Researcher: The target is acylphosphatase from Bacillaceae: MVKTKLFVHGHVQGVGFRYYAQTKAIHRNIKGFAKNMDNGSVEIVAEGETRQLEAFIDDMKKGSPLAKVKDIEQTECSEEETFSAFDIRY

The starting nanobody, numbered sequentially along its chain, is: QVQLQESGGGLVQAGGSLRLSCAASGQTSSVELMGWFRQAPGKEREFVALIISINGNTYYADSVQGRFTISRDNAETTVYLQMNSLKPEDTAVYYCAALAPDPDDPGKSEYYWGQGTQVTVSS

Predicted complex (target, then binder):
């Protein structure tokens, strides 16, 4: 199990992106959350098996139908929080 | 492949209601989500509402929250958009969309779109 943090930049708020992320996370057995940030990006904390996490990140690059994903910043997630689901946080 | 057919659009006075339907056909058992988007003249298409197939959760754009309700039939092949308290700014072509696996690459998903149904709200 690997945990990572993503910041998804572009036109990604108000376009159903967090819910798209949740759908993909469920299908790939990814836990964590998606949260809109004040700067217009979407923060995603994702925990799962390495191969599934790589596929999930590729899904985020595609985005929801109206999202325009410009860039994805990926960082190591050192937080010890564990997740039982993929949630939408506010 | 998934095919989508919208219906239920029309002309209505402000404060009125309409119910849109979107019937899905083809490979519908693999649909991951369905939803509604709209495009007003001279504007970009925008998100309205969606429902996630696996858990039934629904989500709405802020502009329609509390006025519109997305639902689906028992077979989960038709989704509905109940639009109440309609305003002139709701005037748009409403599109149904579905997310489903790409038949050429099942590890990837693609969006399928209907042709749209016109909703016109007069004052």
């Amino acid at each position: 199990m690997v945990k990572t943090k993503l910041f998804v930049h572009g036109h990604v708020q108000g376009v159903g992106f967090r819910y798209y992320a949740q759908t993909k996370a469920i299908h790939r057995n990814i836990k964590g959350f998606a949260k809109n940030m004040d700067n217009g990006s979407v923060e995603i904390v994702a925990e799962g098996e390495t191969r599934q996490l790589e596929a999930f990140i590729d899904d985020m690059k595609k985005g929801s139908p109206l999202a325009k994903v410009k860039d994805i910043e990926q960082t190591e997630c050192s937080e010890e929080e564990t997740f039982s689901a993929f949630d939408i946080r506010y | 492949q998934v095919q989508l057919q919208e219906s239920g659009g029309g002309l209505v006075q402000a404060g009125g209601s309409l119910r849109l339907s979107c019937a899905a056909s083809g490979q519908t058992s693999s649909v991951e989500l369905m939803g509604w988007f709209r495009q007003a003249p001279g504007k970009e298409r925008e998100f309205v509402a969606l429902i996630i197939s696996i858990n039934g959760n629904t989500y709405y754009a802020d502009s329609v929250q509390g006025r519109f309700t997305i639902s689906r039939d028992n077979a989960e092949t038709t989704v509905y958009l109940q639009m109440n308290s309609l305003k002139p700014e709701d005037t748009a072509v409403y599109y149904c969309a579905a997310l489903a696996p790409d038949p050429d690459d099942p590890g990837k998903s693609e969006y399928y779109w209907g042709q749209g149904t016109q909703v016109t709200v007069s004052s």

Modeller: All structures and effects of swaps here are inferred from computed predictions, not measured.

Researcher: What do E32T and Y111L do to the starting design?

Modeller: Binder Glu32, in CDR1, rests on target Thr23 and His27 and forms a salt bridge with Lys24. Tyr111, in CDR3, covers target Tyr20, Ser64 and Pro65. The mutant is predicted to be severely damaging and is dropped. It has no reliable pose, but losing a charge pair and a broad ring together may explain the result.

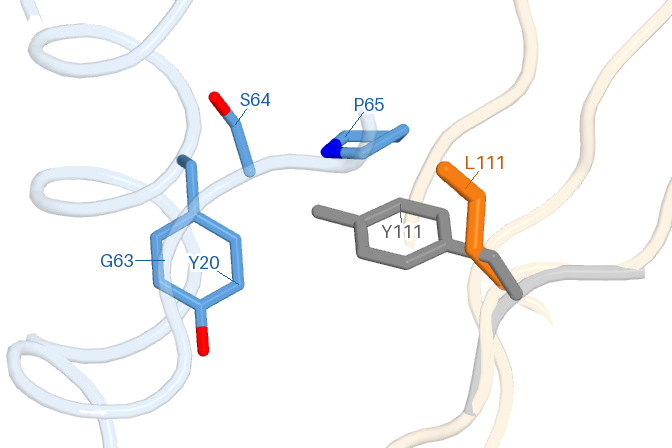
Y111L overlaid on the earlier pose near target Tyr20, Ser64 and Pro65, with the old side chain gray, the new one orange and target residues blue. Each close-up shows one of several predicted models, with close polar atoms joined by dashes; a bond that most other predictions lack is treated as absent in the text.

Researcher: What about Y59R with G107P?

Modeller: Tyr59, in CDR2, lies against target Tyr19 and Ile88 and hydrogen-bonds to Gln22, while CDR3's Gly107 grazes target Arg28. Predicted binding is far weaker, so the baseline stays. The mutant cannot be placed with confidence. Arginine may replace the aromatic surface poorly, and proline may restrict the loop.

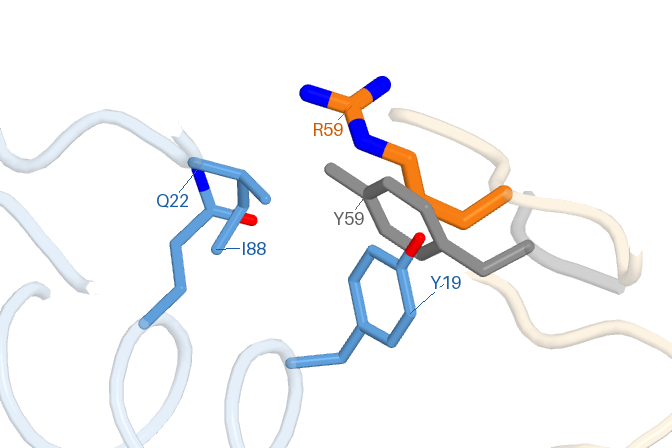
Y59R beside target Tyr19, Gln22 and Ile88.

Researcher: And I52Y with G107E?

Modeller: Ile52, in CDR2, brushes target Tyr19, Gln22 and Thr23, and binder Gly107 skims target Arg28. The pair is computed to be unfavorable and is not kept. Its contacts are uncertain, though tyrosine could be too bulky so near the target helix.

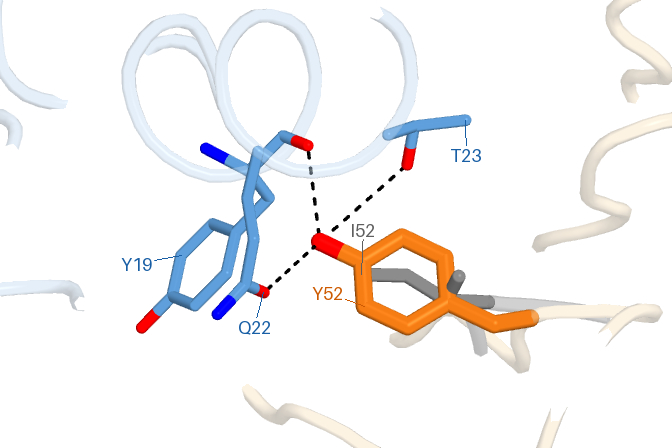
I52Y with target Tyr19, Gln22 and Thr23.

Researcher: How do L33I and S109K fare?

Modeller: CDR1's Leu33 sits on target Thr23, and CDR3's Ser109 hydrogen-bonds to target Lys24. These swaps are expected to hurt badly, leaving the baseline unchanged. No dependable pose emerges. Replacing a lysine's small polar partner with another lysine plausibly brings crowding and repulsion.

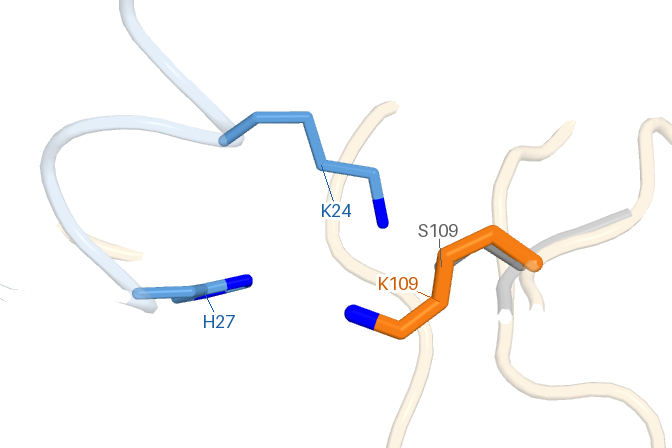
S109K overlaid on the earlier pose, near target Lys24 and His27.

Researcher: What happens with L33M and L50I?

Modeller: Binder Leu33 contacts target Thr23, and Leu50, in CDR2, contacts target Tyr19. The mutant is predicted to be advantageous and becomes the baseline. Ile50 keeps its contact, while Met33 only grazes target Tyr19, Tyr20 and Thr23. Elsewhere, binder Phe47 now meets target Gly16, and binder Tyr111 hydrogen-bonds to the target backbone at Gly63 and Ser64. The reshaped hydrophobic side chains may let the whole face settle better, though neither swap can be credited alone.

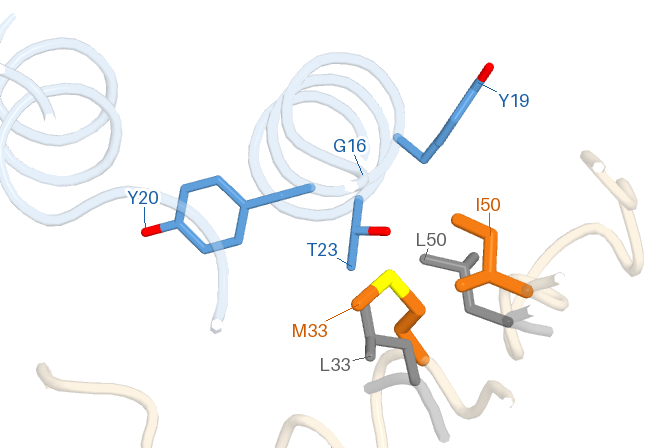
L33M and L50I among target Gly16, Tyr19, Tyr20 and Thr23.

Researcher: What comes of I50L with I52K?

Modeller: Binder Ile50 leans on target Tyr19, and binder Ile52 now rests on target Gln22. Predicted binding is much weaker, so both isoleucines stay. There is no trustworthy pose. The reversion may undo part of the previous gain, and lysine may bury a charge without a partner.

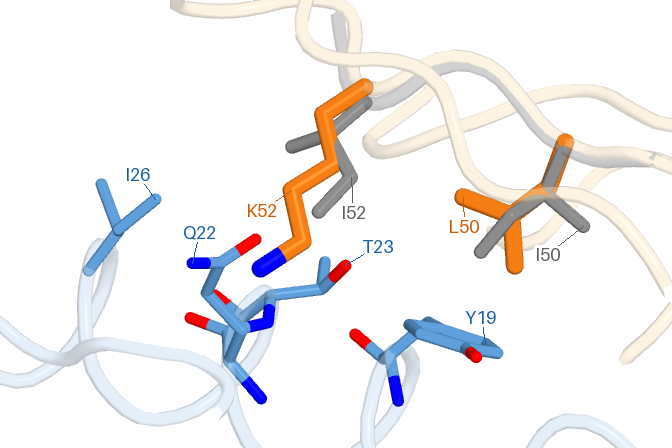
I52K and I50L overlaid on the earlier pose, by target Tyr19, Gln22, Thr23 and Ile26.

Researcher: How about I50P, K108R and S109R together?

Modeller: Binder Ile50 touches target Tyr19. In CDR3, Lys108 has no steady partner and Ser109 hydrogen-bonds to target Lys24. The mutant is computed to be highly unfavorable and is discarded. Its placement is unclear, but proline could distort the backbone, and Arg109 would bring positive charge toward target Lys24, as lysine there would.

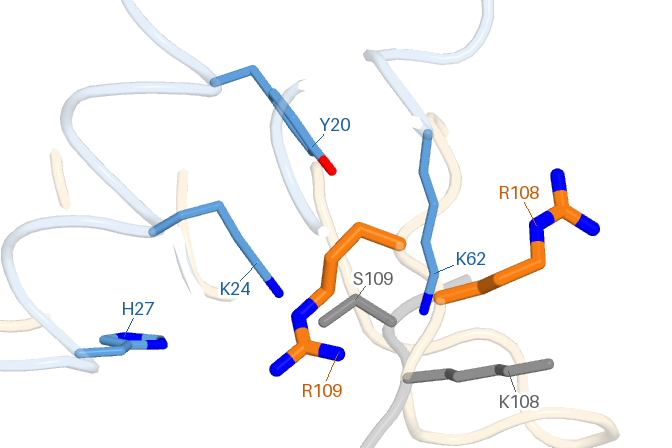
S109R and K108R with target Tyr20, Lys24, His27 and Lys62.

Researcher: What do T58A and K108E do?

Modeller: Neither Thr58, in CDR2, nor Lys108, in CDR3, touches the target consistently. The swaps are expected to help, and both join the baseline. Ala58 still makes no steady contact, while Glu108 just reaches target Lys62. Binder Met33 settles onto target Thr23, and binder Tyr111 loses its hydrogen bond to target Ser64. Reversing the charge near a lysine probably improves the electrostatics, although the contact is light and Ala58 could contribute indirectly.

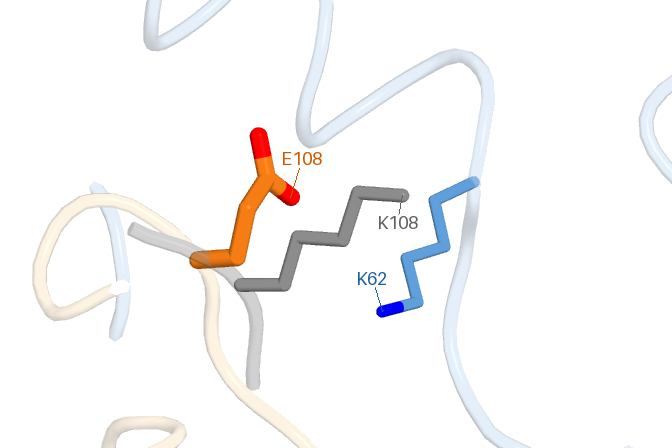
K108E beside target Lys62.

Researcher: And I50L, I54L and G107D?

Modeller: In CDR2, Ile50 and Ile54 lie against target Tyr19 and Ile26 respectively. The backbone of binder Gly107 hydrogen-bonds to target Arg28. The mutant is predicted to be very damaging and is set aside. All those contacts persist, and Leu54 also reaches target His27, so the contacts don't explain the loss.

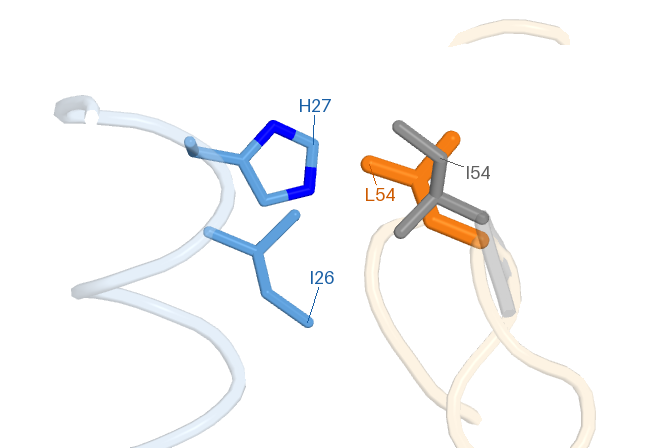
I54L next to target Ile26 and His27.

Researcher: What about E32L, P101L and G107D?

Modeller: Binder Glu32 pairs with target Lys24 and touches His27. In CDR3, Pro101 has no steady contact, and Gly107 has its backbone bond to target Arg28. Predicted binding is stronger, making this the baseline. Leu32 gives up the salt bridge but lies on target Thr23 and His27, and Leu101 also meets that histidine. Asp107 keeps the backbone bond and adds a salt bridge to Arg28. Hydrophobic cover on the helix and a new charge pair may together outweigh the lost bridge. Since G107D appears here too, the previous mutant's loss more likely involves I50L or I54L.

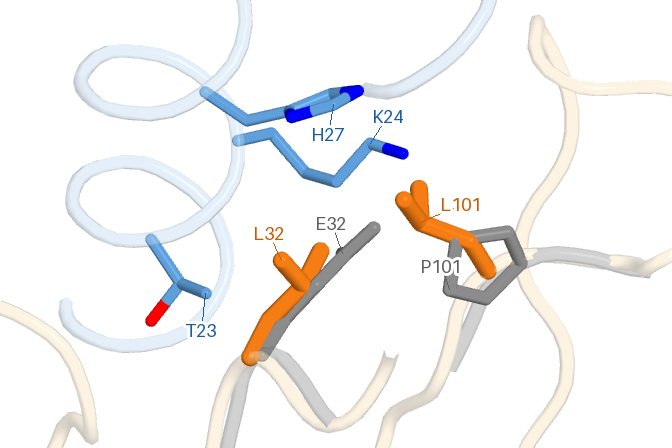
E32L and P101L with target Thr23, Lys24 and His27.

Researcher: How do V31T, L32E and Y111D fare?

Modeller: Val31, in CDR1, has no regular contact. Binder Leu32 covers target Thr23 and His27, and binder Tyr111 rests on target Pro65. The combination is expected to hurt greatly and is rejected. Thr31 remains without a partner, Glu32 regains target Lys24 but leaves His27, and Asp111 still touches Pro65. Binder Met33 slips off target Thr23. The restored salt bridge seems unable to compensate for the lost nonpolar surface.

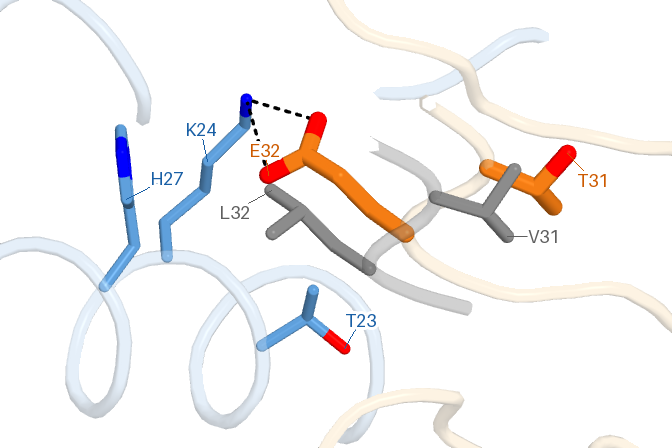
L32E and V31T near target Thr23, Lys24 and His27.

Researcher: What happens with Y59L and L99E?

Modeller: Binder Tyr59 spans target Tyr19, Gln22 and Ile88, hydrogen-bonding to the glutamine. Leu99, in CDR3, presses on target Tyr20. The pair is computed to be strongly unfavorable, and the baseline holds. No pose is convincing. Leucine's side chain cannot supply that hydrogen bond, and glutamate probably suits the aromatic neighbor poorly.

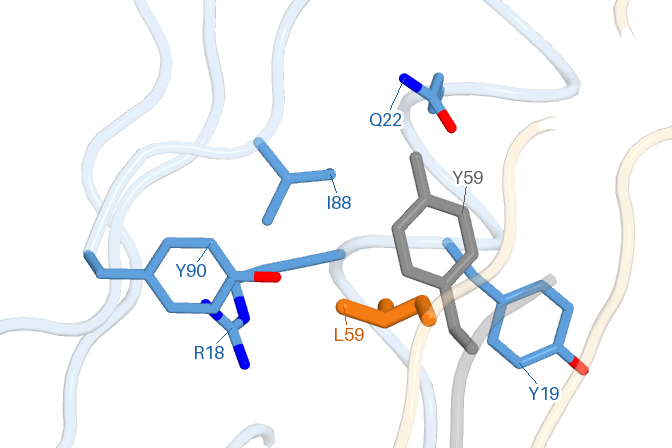
Y59L among target Tyr19, Gln22, Ile88 and Tyr90.

Researcher: And I52T with Y111D?

Modeller: Binder Ile52 meets target Gln22, and binder Tyr111 meets target Pro65. Predicted binding is far weaker, so neither swap is kept. The new contacts are unresolved. Both side chains become smaller and more polar, and aspartate likely forfeits the favorable fit of an aromatic ring against proline.

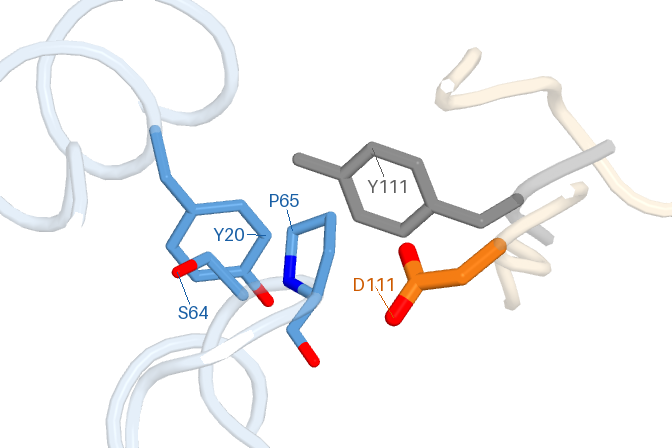
Y111D beside target Tyr20, Ser64 and Pro65.

Researcher: What if Y59L comes with L99F?

Modeller: Binder Tyr59 again starts on target Tyr19, Gln22 and Ile88, and binder Leu99 on target Tyr20. The mutant is predicted to be severely damaging and is dropped. It lacks a reliable pose even though position 99 stays hydrophobic. That casts suspicion on the shared Y59L, although phenylalanine could also be too large.

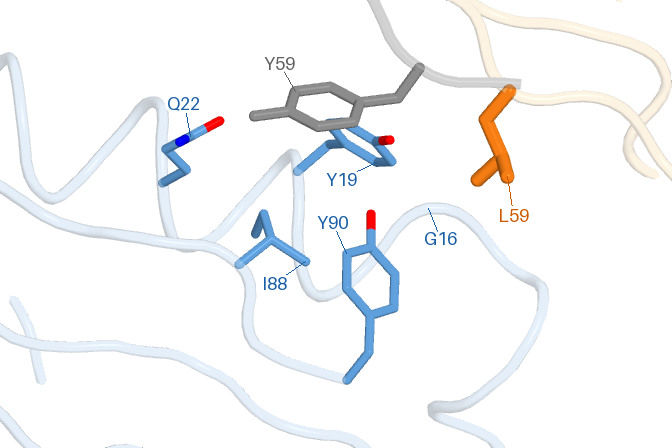
Y59L with target Gly16, Tyr19, Gln22, Ile88 and Tyr90.

Researcher: How about I52V, I54T and L99N?

Modeller: Binder Ile52, Ile54 and Leu99 lie on target Gln22, Ile26 and Tyr20 respectively. These swaps are expected to hurt substantially, and the baseline stands. The binding geometry is uncertain, but each removes nonpolar surface, which probably loosens the fit along the helix.

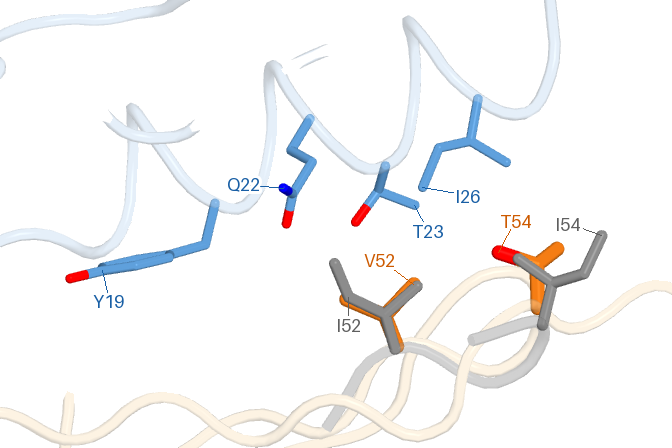
I52V and I54T near target Tyr19, Gln22, Thr23 and Ile26.

Researcher: What do I52N and S109E do?

Modeller: Binder Ile52 contacts target Gln22. Binder Ser109 hydrogen-bonds to target Lys24 and, through a backbone bond, to Lys62. The mutant is computed to be very unfavorable and is not adopted. It cannot be positioned reliably. Glutamate might seem to suit those lysines, but it may be too long, or polar Asn52 may override any benefit.

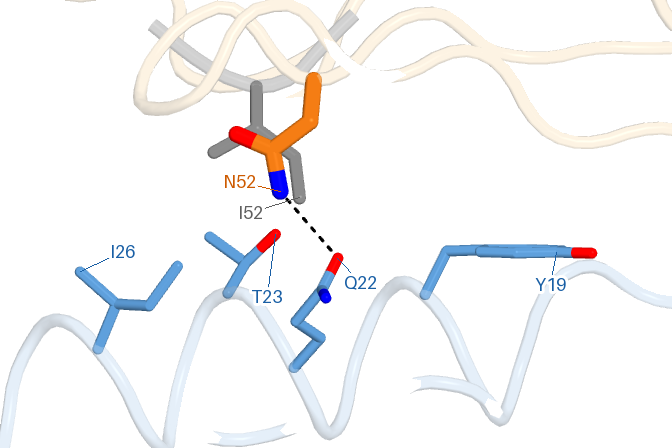
I52N beside target Tyr19, Gln22, Thr23 and Ile26.

Researcher: And I52D with Y111V?

Modeller: Binder Ile52 and Tyr111 sit against target Gln22 and Pro65 respectively. Predicted binding is much weaker, so both are retained. With no credible pose, I can only infer that burying aspartate is costly or that valine is too short to replace the ring.

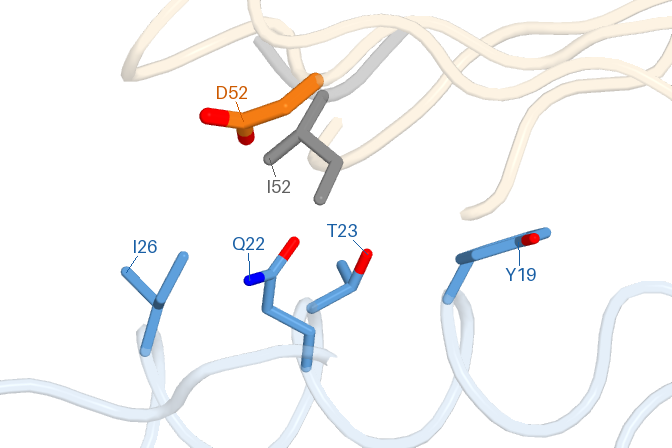
I52D overlaid on the earlier pose, with target Tyr19, Gln22, Thr23 and Ile26.

Researcher: What comes of L32F and Y59H?

Modeller: Binder Leu32 touches target Thr23 and His27, and binder Tyr59 touches target Tyr19, Gln22 and Ile88. The pair is predicted to be highly damaging and is discarded. Phe32 trades His27 for target Ile26. His59 keeps Tyr19 and the hydrogen bond to Gln22 but loses Ile88. Binder Leu99 shifts from target Tyr20 to Thr23, binder Met33 leaves that threonine, and binder Ser109 loses its bond to target Lys62. Binder Glu44 gains a hydrogen bond to target His11, and binder Trp113 reaches target Leu66. This widespread change suggests that the nanobody shifts into a poorer fit.

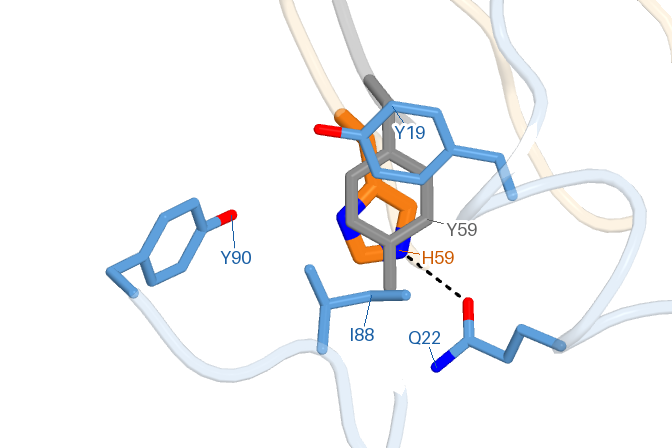
Y59H among target Tyr19, Gln22, Ile88 and Tyr90.

Researcher: How do D107T and Y111H fare?

Modeller: Binder Asp107 holds target Arg28 by a salt bridge and a backbone hydrogen bond, and binder Tyr111 lies on target Pro65. The mutant is expected to hurt greatly, so the baseline stays. Thr107 keeps only the backbone bond, His111 touches target Tyr20 and Pro65, and binder Ser109 loses its bond to target Lys62. The missing charge pair is a plausible cause, though the smaller, more polar ring may also matter.

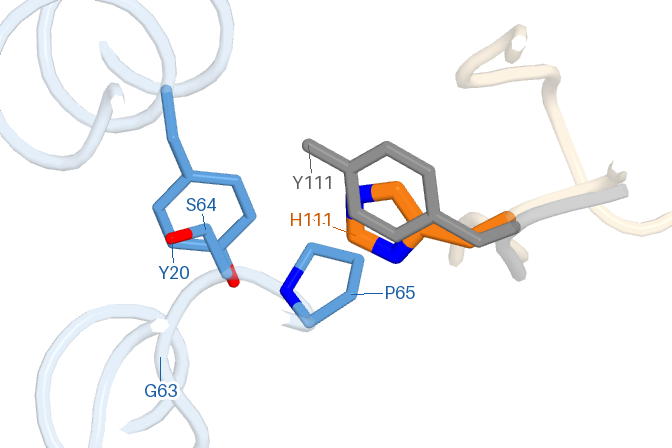
Y111H near target Tyr20, Gly63, Ser64 and Pro65.

Researcher: Which design is best overall?

Modeller: The one carrying E32L, L33M, L50I, T58A, P101L, G107D and K108E. Its interface is modelled with confidence, and its predicted binding is far stronger than the starting design's.

Its sequence is: QVQLQESGGGLVQAGGSLRLSCAASGQTSSVLMMGWFRQAPGKEREFVAIIISINGNAYYADSVQGRFTISRDNAETTVYLQMNSLKPEDTAVYYCAALALDPDDPDESEYYWGQGTQVTVSS

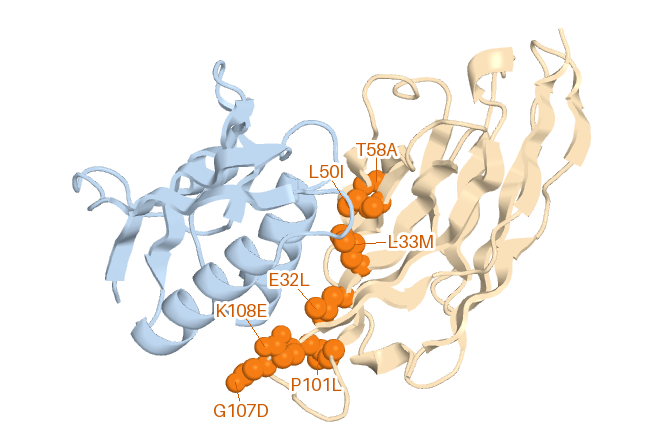
The final complex, with the target pale blue, the binder pale orange and side chains that differ from the start as orange spheres.

Researcher: What does this target want from a binder?

Modeller: The predictions favor hydrophobic cover along the target helix. Naming the binder residue first, that means Ile50 on Tyr19, Leu99 on Tyr20, Ile52 on Gln22, Met33 and Leu32 on Thr23, Ile54 on Ile26, and Leu32 and Leu101 on His27. They also favor tyrosine at binder position 59, reaching target Tyr19 and Ile88 while hydrogen-bonding to Gln22, and at 111, against target Pro65. The framework covers the target's loops, with Phe47 on Val15 and Gly16, Trp113 on Pro65, and Phe37 and Arg45 on Leu66.

For the target's basic residues, the predictions favor acidic or small polar partners in CDR3: Asp107 for Arg28, Glu108 for Lys62 and Ser109 for Lys24. Because the swaps come in groups, each single preference is an inference. With that caution, the predictions argue against replacing either tyrosine, putting long charged side chains at 109, returning to leucine at 50, or making 52 and 99 polar, charged or aromatic.